# A nanobody against a Methanobrevibacter protein

The starting design was a nanobody (VHH) that sat with all three of its binding loops, the CDRs, against the photosynthetic reaction centre cytoplasmic domain-containing protein from Methanobrevibacter.

Target sequence, possibly a single domain of the protein: MRIKEDLINKEVLDGGAELIGKVVDVVMDKDTFEVTDLVIKKTGIADQIKAGGENVVPSELVKVIGDKILLKSDDDI

Starting nanobody: QVQLQESGGGLVQPGGSLRLSCAASGFLFSYTQMSWVRQAPGEGREWVSSISARGGVIYYDDSVKGRFTIARDNVKNTLYLLMDSLKSDDTAVYYCTTESFATKGGPFSQVWGQGTQVTVSS

Co-folded model of the target and the binder:
Amino acid sequence: MRIKEDLINKEVLDGGAELIGKVVDVVMDKDTFEVTDLVIKKTGIADQIKAGGENVVPSELVKVIGDKILLKSDDDI
Amino acid sequence: QVQLQESGGGLVQPGGSLRLSCAASGFLFSYTQMSWVRQAPGEGREWVSSISARGGVIYYDDSVKGRFTIARDNVKNTLYLLMDSLKSDDTAVYYCTTESFATKGGPFSQVWGQGTQVTVSS
Repeated sequence: MRIKEDLINKEVLDGGAELIGKVVDVVMDKDTFEVTDLVIKKTGIADQIKAGGENVVPSELVKVIGDKILLKSDDDI
Repeated sequence: QVQLQESGGGLVQPGGSLRLSCAASGFLFSYTQMSWVRQAPGEGREWVSSISARGGVIYYDDSVKGRFTIARDNVKNTLYLLMDSLKSDDTAVYYCTTESFATKGGPFSQVWGQGTQVTVSS
């Protein structure tokens, strides 16, 4: 899978299927080249200010990558 | 149930330092981005700093950058804010908070602590 084409701008749903935002970046470990986190920009608006508008989510919380990204719920962990 | 409890506030003179702690329980702390937010009397809440679940990504508001340090201990489920070079403008109640991601109840069921008072006065 390709980061720009398959992850960037993909919508993210939490474990309850609520839209939380879009992937805008990934965090990678420079030694292993593993993606460790997704950087998610909140959907909407008013202030997509830097830290207040972004949620950095560990990659192991991803349950499914399809047309949207579904995150694990507490029951999945 | 999710619980957050802040501590470490107090009265301090300008230029002084404090370390705030936030004890967390009832959720997957090590999977969750955590934030500090403050509220001065008669004002709205102001975001101060955030730290990613693994501590690898850290954000500060410009007004505290270089003076405050956010940290977390995922073994003890505790969030910290080390405040140096305190100014009167830093006087506020400080809250730790989460942005919940993984509940059946919704994506941004933010949880707040009771807050800890920081007072900087000459």

Numbering runs sequentially along each chain and follows no antibody scheme. Every structure and binding outcome here was computed, with no affinity measurement behind it.

In CDR1, Leu28 and Tyr31 rested on target Ile77, with Tyr31 also covering target Glu60 and Leu61, while Gln33 hydrogen-bonded to the target backbone at Glu54 and Val56. CDR2 gathered around target Val56 and Pro58, and its Arg54 formed a salt bridge with target Glu60. CDR3 placed Phe101 on target Leu61 and supplied salt bridges from Glu99 to target Lys42 and from Lys104 to target Asp75. Each round applied its swaps to the current lead, the best design up to that point.

## CDR3 and the surface around target Val56

Round 1 tried Y31Q/Y59I/F101Y/G106A, and the variant was expected to be a far weaker binder than the starting design. It could not be placed reliably on the target, so its contacts were unknown. Binder Tyr31 and Tyr59 had both offered broad rings for packing, and Tyr59 had hydrogen-bonded to target Glu54. Removing them was plausibly costly, though no single swap could be blamed.

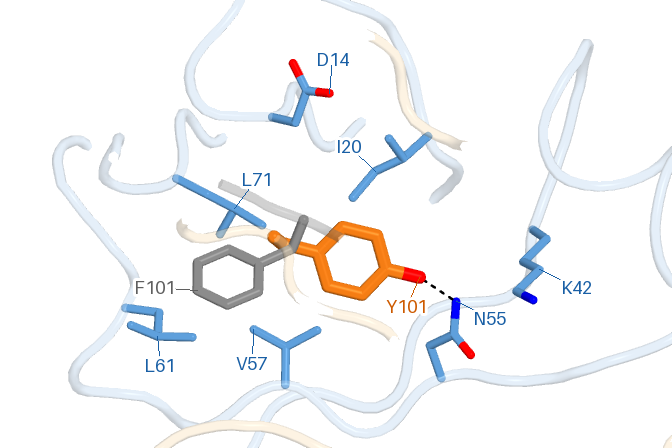
F101Y near target Val57, Leu61 and Leu71, with the old side chain in gray, the new one in orange and target residues in blue. Here and below, any dashes link polar atoms that lie close in one sampled model; the text follows the consensus of the predictions, so the two can differ.

Round 2, A102K/G106S, gave what was expected to be about as strong a binder, so the lead stayed. Binder Ala102 had only grazed target Lys72, Ser73 and Asp74, and the lysine similarly brushed Asp14, Gly15 and Glu18. Binder position 106 traded a faint contact with target Asp14 for one with Asp74. Apparently little was at stake in either exchange.

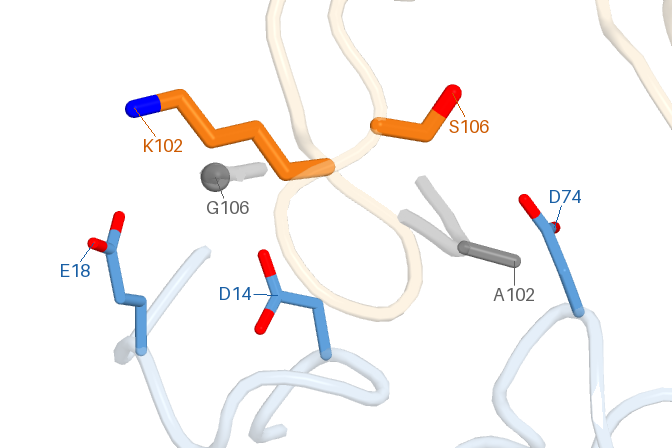
A102K/G106S with target Asp14, Glu18 and Asp74, the old binder superposed on the new pose.

With S52R/A102L in round 3, the nanobody was expected to be a weaker binder. No dependable model of the complex emerged. The binder's small Ser52 had fitted against target Val56, where a long, charged arginine may have lacked room, but its effect could not be separated from that of the leucine.

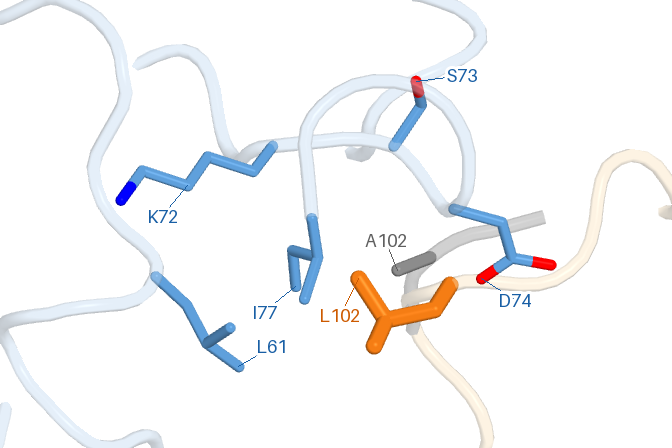
A102L among target Leu61, Ser73, Asp74 and Ile77.

Round 4 combined L28I/Y59N/A102Q/K104S and was expected to yield a weaker binder. Binder Ile28 still lay on target Ile77, and Gln102 merely skimmed target Asp14. The shorter Asn59 lost the tyrosine's contacts with target Glu54 and Val56, while Ser104 gave up the salt bridge to target Asp75. Those losses probably outweighed new packing by binder Trp47 on target Ile49 and binder Val57 on target Val27.

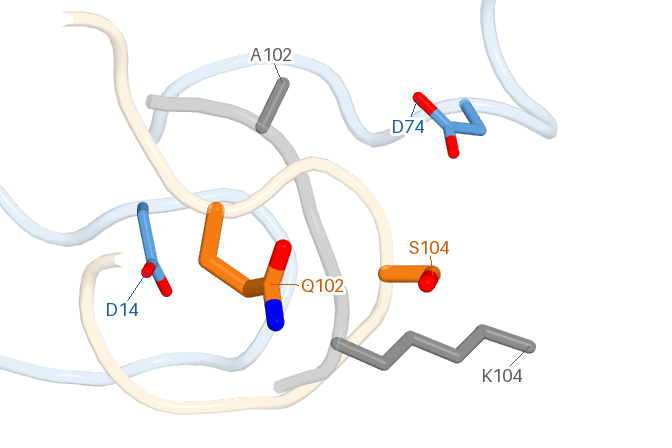
A102Q/K104S with target Asp14 and Asp74, the old binder overlaid on the new pose.

Round 5 brought Y59K/F101R/G106K/F108W, expected to be a comparable binder, and the swaps were not kept. Binder Lys59 and Arg101 replaced aromatic packing with salt bridges to target Glu54 and Asp74, respectively. Trp108 reached target Asp14, Ile20, Val57 and Leu71, where Phe108 had held no lasting contact. Meanwhile, the bridge from binder Lys104 to target Asp75 disappeared. Gains and losses seem to have cancelled across a much altered interface.

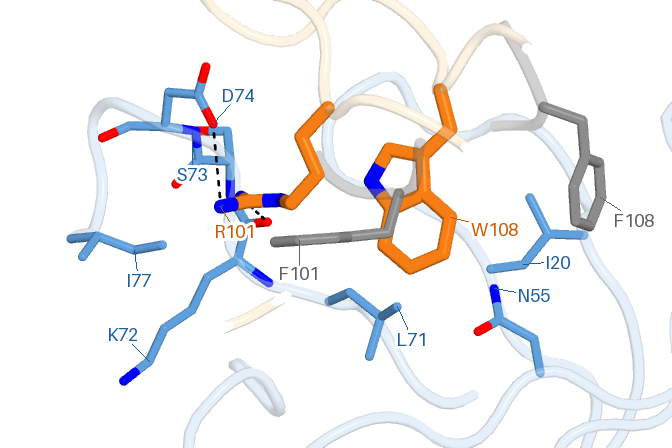
F101R/F108W near target Ile20, Leu71, Lys72 and Asp74, with the old binder fitted onto the new pose.

The round 6 variant, S30D/A53V/A102K/T103I, was expected to be a weaker binder. Binder position 30 stayed clear of the target, and Val53 lay on target Pro58 as the alanine had. Lys102 gained backbone hydrogen bonds with target Asp14 and Gly15, and Ile103 with target Asp74, yet binder Lys104 lost its salt bridge. That loss may have contributed, although round 5 had absorbed it amid other changes.

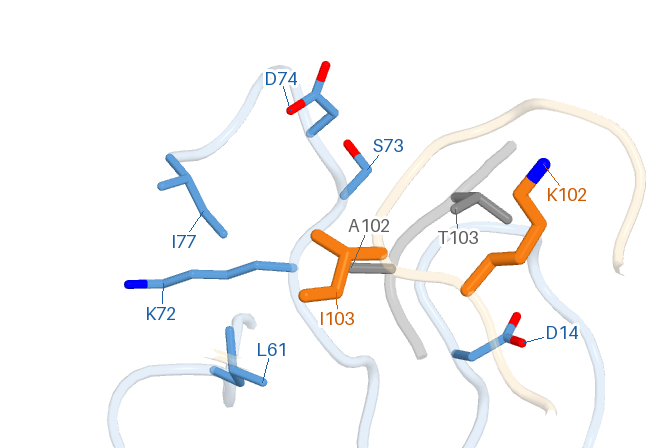
A102K/T103I beside target Asp14, Lys72, Ser73 and Asp74.

## The polar contacts at target Lys42 and Glu54

Round 7 introduced Q33L/E99H/T103V/G106N, and a much weaker binder was expected. With no trustworthy pose, only the old contacts offered clues. A leucine side chain cannot reproduce the hydrogen bonds from binder Gln33 to the target backbone, and histidine lacks the negative charge that paired Glu99 with target Lys42. These seemed likelier causes than the swaps at binder positions 103 and 106, which had been marginal contacts.

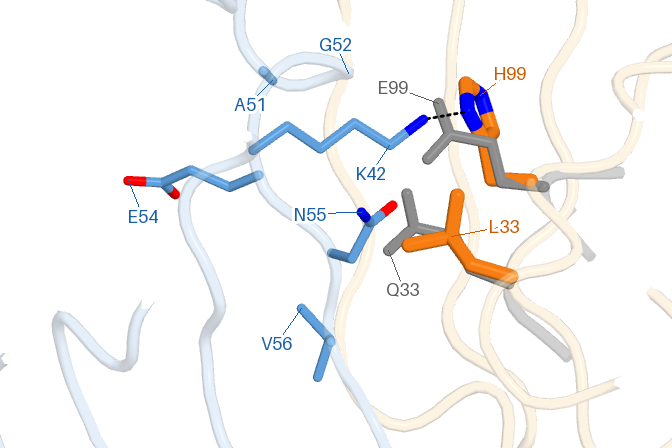
Q33L/E99H with target Lys42, Glu54, Asn55 and Val56.

A53Q/E99P, in round 8, was expected to make a far weaker binder, so the starting design remained the current lead. The variant's placement was again uncertain. Proline removed the charge facing target Lys42 and may have distorted the base of CDR3, while glutamine added bulk where binder Ala53 had met target Pro58. Both variants lacking Glu99 fared badly, but neither tested its loss alone.

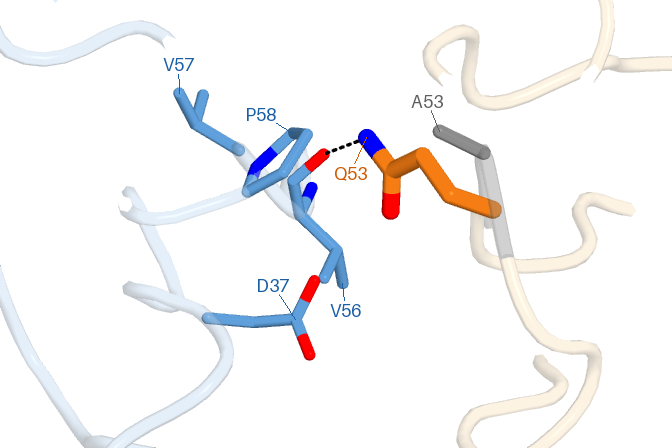
A53Q near target Asp37, Val56, Val57 and Pro58.

## The target helices at Leu61 and Asp74

Round 9 paired R54Y/A102L; the result was expected to be a stronger binder and became the current lead. Binder Tyr54 replaced the salt bridge to target Glu60 with a hydrogen bond and laid its ring against Thr36 and Pro58. Leu102 reached further than alanine, settling on target Leu61, Ser73 and Asp74 and sharing a backbone hydrogen bond with Asp74. Binder Tyr31 also gained a hydrogen bond to target Glu60.

Better packing at either site could explain the gain. The same leucine had appeared in round 3, which suggested, without proving, that S52R had been the trouble there.

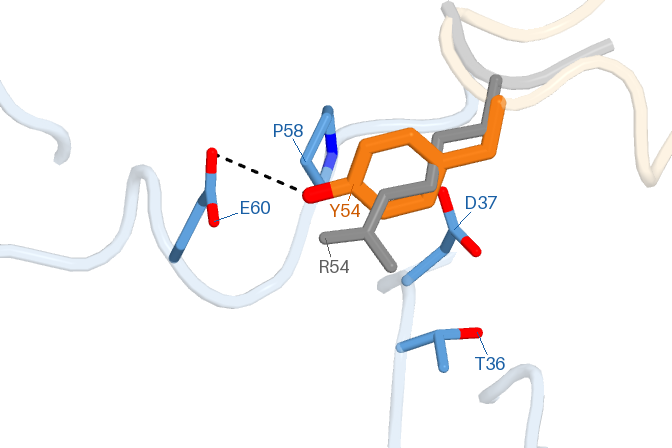
R54Y with target Thr36, Asp37, Pro58 and Glu60.

In round 10, L28F/F101Y/L102I/S109T was expected to be neither a stronger nor a weaker binder, and the lead held. In that lead, binder Phe101 lay against target Ile20 and Leu71 and shared a backbone hydrogen bond with Gly15; Tyr101 kept none of this. Ile102 lost the bond to target Asp74 but covered Leu61, Ser73 and Ile77, while Phe28 spread across target Asp74 and Ile77. The added packing may have offset the losses. Binder position 109 stayed out of contact.

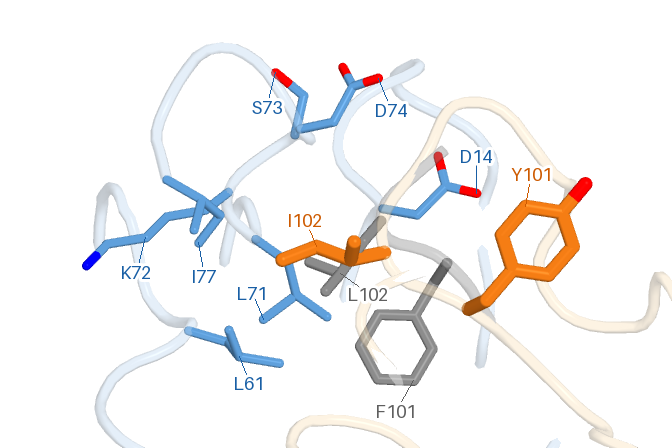
F101Y/L102I near target Leu61, Leu71, Ser73 and Ile77.

Round 11 tested Y31H/F101Y/L102Y/K104H, which was expected to be a weaker binder. Binder His31 preserved the hydrogen bond to target Glu60 but no longer reached Ile77. The tyrosines at 101 and 102 made only glancing contacts, and His104 lay on target Gly16 instead of pairing with Asp75. Their larger, more polar rings may have suited this nonpolar patch poorly, with the missing salt bridge adding to the cost.

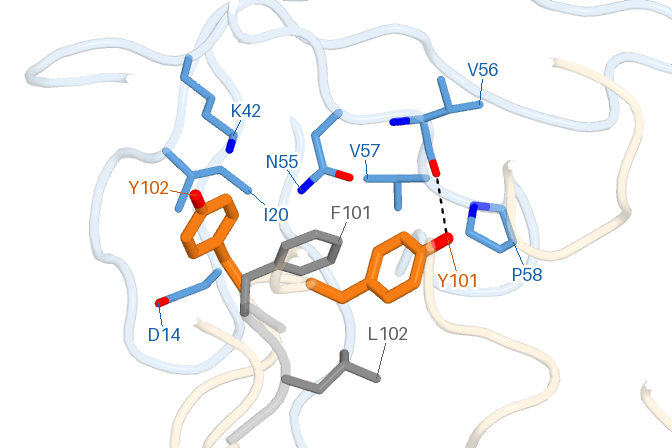
F101Y/L102Y near target Asp14, Ile20, Asn55 and Val57, the old binder superposed on the new pose.

Round 12 made the single swap S100Y, expected to give a binder of similar strength, and it was not retained. Neither serine nor tyrosine held a stable contact with the target. In this setting, the extra aromatic surface apparently had nothing to work against.

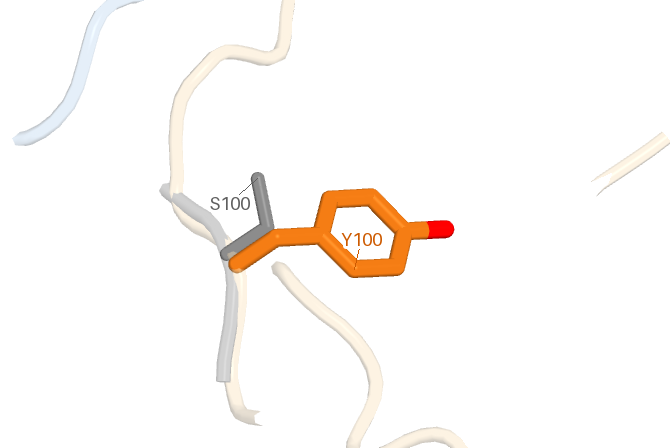
S100Y, with no target residue near enough to be drawn.

## CDR2 against the target strands

After S50R/V57L in round 13, the design was expected to be a far weaker binder. Locally, the contacts looked reasonable: binder Arg50 hydrogen-bonded to the backbone of target Ala51, which serine had only brushed, and Leu57 kept the valine's packing on target Val27 and Val56. However, binder Tyr59 left target Glu54 and Val56 for Ala51, and Lys104 lost its packing on target Asp75. The added bulk may have displaced Tyr59, showing how a swap can disturb a neighbour's contacts.

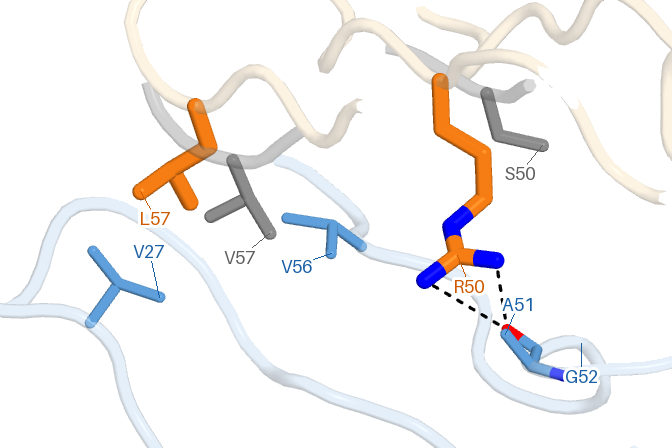
S50R/V57L with target Val27, Ala51, Gly52 and Val56.

Round 14 tried G56N alone, and this variant, expected to be a stronger binder, took over as the current lead. Binder Gly56 had made no persistent contact, whereas the asparagine hydrogen-bonded to target Asp37. An amide is a natural donor to a carboxylate, so that bond was the likely reason, though binder Leu102 also picked up packing on target Ile77. Here the gain could be assigned to one swap.

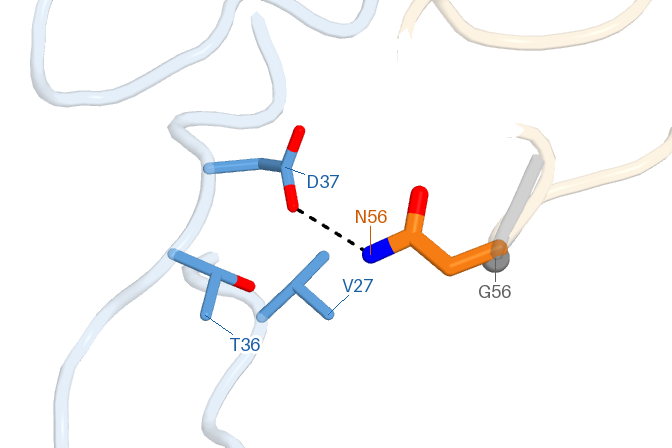
G56N beside target Val27, Thr36 and Asp37.

## The rim at target Asp14, Asp37 and Asp74

Round 15 applied L28K/S100Y/T103Q/F108T. A stronger binder was expected, and all the swaps passed into the current lead. Binder Lys28 kept the contact with target Ile77, presumably through its hydrocarbon stem, and Gln103 remained peripheral. Tyr100 hydrogen-bonded to target Asp74, while Thr108 hydrogen-bonded to target Asp14 and nestled against Ile20; neither position had been engaged before.

These additions offered a plausible explanation. Since S100Y alone had made no difference in round 12, any benefit from it probably depended on the surrounding changes.

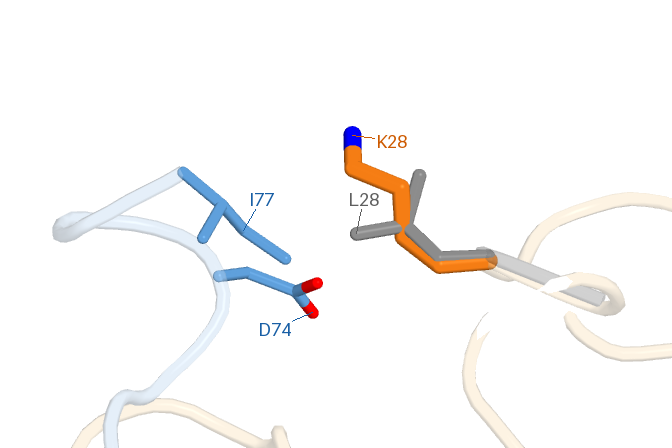
L28K with target Asp74 and Ile77.

Round 16, Y54N/Y100H/G105E/G106S, was expected to produce a weaker binder and was set aside. Binder Tyr54 had by then covered target Thr36, Asp37 and Pro58, but Asn54 scarcely reached Asp37. His100 lost the bond to target Asp74, and the replacements for the glycines dropped their slight contacts around target Gly15 and Gly16. Binder Leu102 also slipped off target Ser73. A new salt bridge from binder Asp61 to target Lys50 apparently could not compensate.

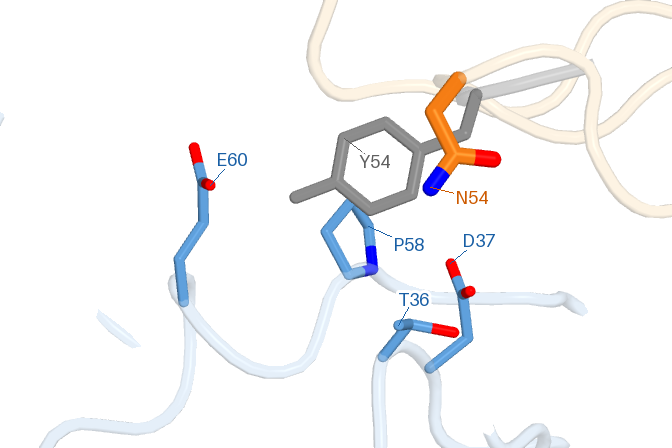
Y54N with target Thr36, Asp37, Pro58 and Glu60.

## The interface as a whole

The best design was the one from round 15, carrying L28K/R54Y/G56N/S100Y/A102L/T103Q/F108T. It was expected to be a far stronger binder than the starting nanobody, and its interface was modelled with confidence.

Final nanobody: QVQLQESGGGLVQPGGSLRLSCAASGFKFSYTQMSWVRQAPGEGREWVSSISAYGNVIYYDDSVKGRFTIARDNVKNTLYLLMDSLKSDDTAVYYCTTEYFLQKGGPTSQVWGQGTQVTVSS

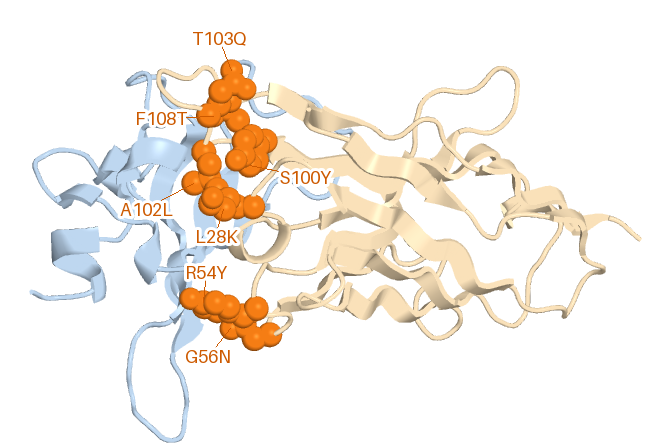
The whole final complex, with the target in pale blue, the binder in pale orange and side chains that differ from the start as orange spheres.

The predictions favored keeping the binder's original core: an amide at Gln33 for the target backbone, an acid at Glu99 for target Lys42, and a positive charge at Lys104 for target Asp75. Aromatic rings completed it, with Tyr31 over target Leu61 and Ile77, Trp47 on the target loop around Ala51, and Tyr59 on target Val56. Phe101 ended against target Val57, Leu61 and Leu71, although some variants replaced it without a net predicted loss.

Around that core, they favored a ring at binder position 54 against target Thr36 and Pro58, and a branched aliphatic side chain at 102 against target Leu61 and Ile77. Neutral hydrogen-bond donors suited the acidic rim, where binder Asn56, Tyr100 and Thr108 met target Asp37, Asp74 and Asp14, respectively. Only Asn56 showed its predicted benefit in isolation.

They disfavored combinations that put bulkier residues at binder positions 50, 52 or 53, removed Gln33 or Glu99, or traded Tyr54 or Tyr59 for a short side chain. New hydrogen bonds or salt bridges were not enough in themselves: the predicted gains came when contacts were added and the core stayed in place.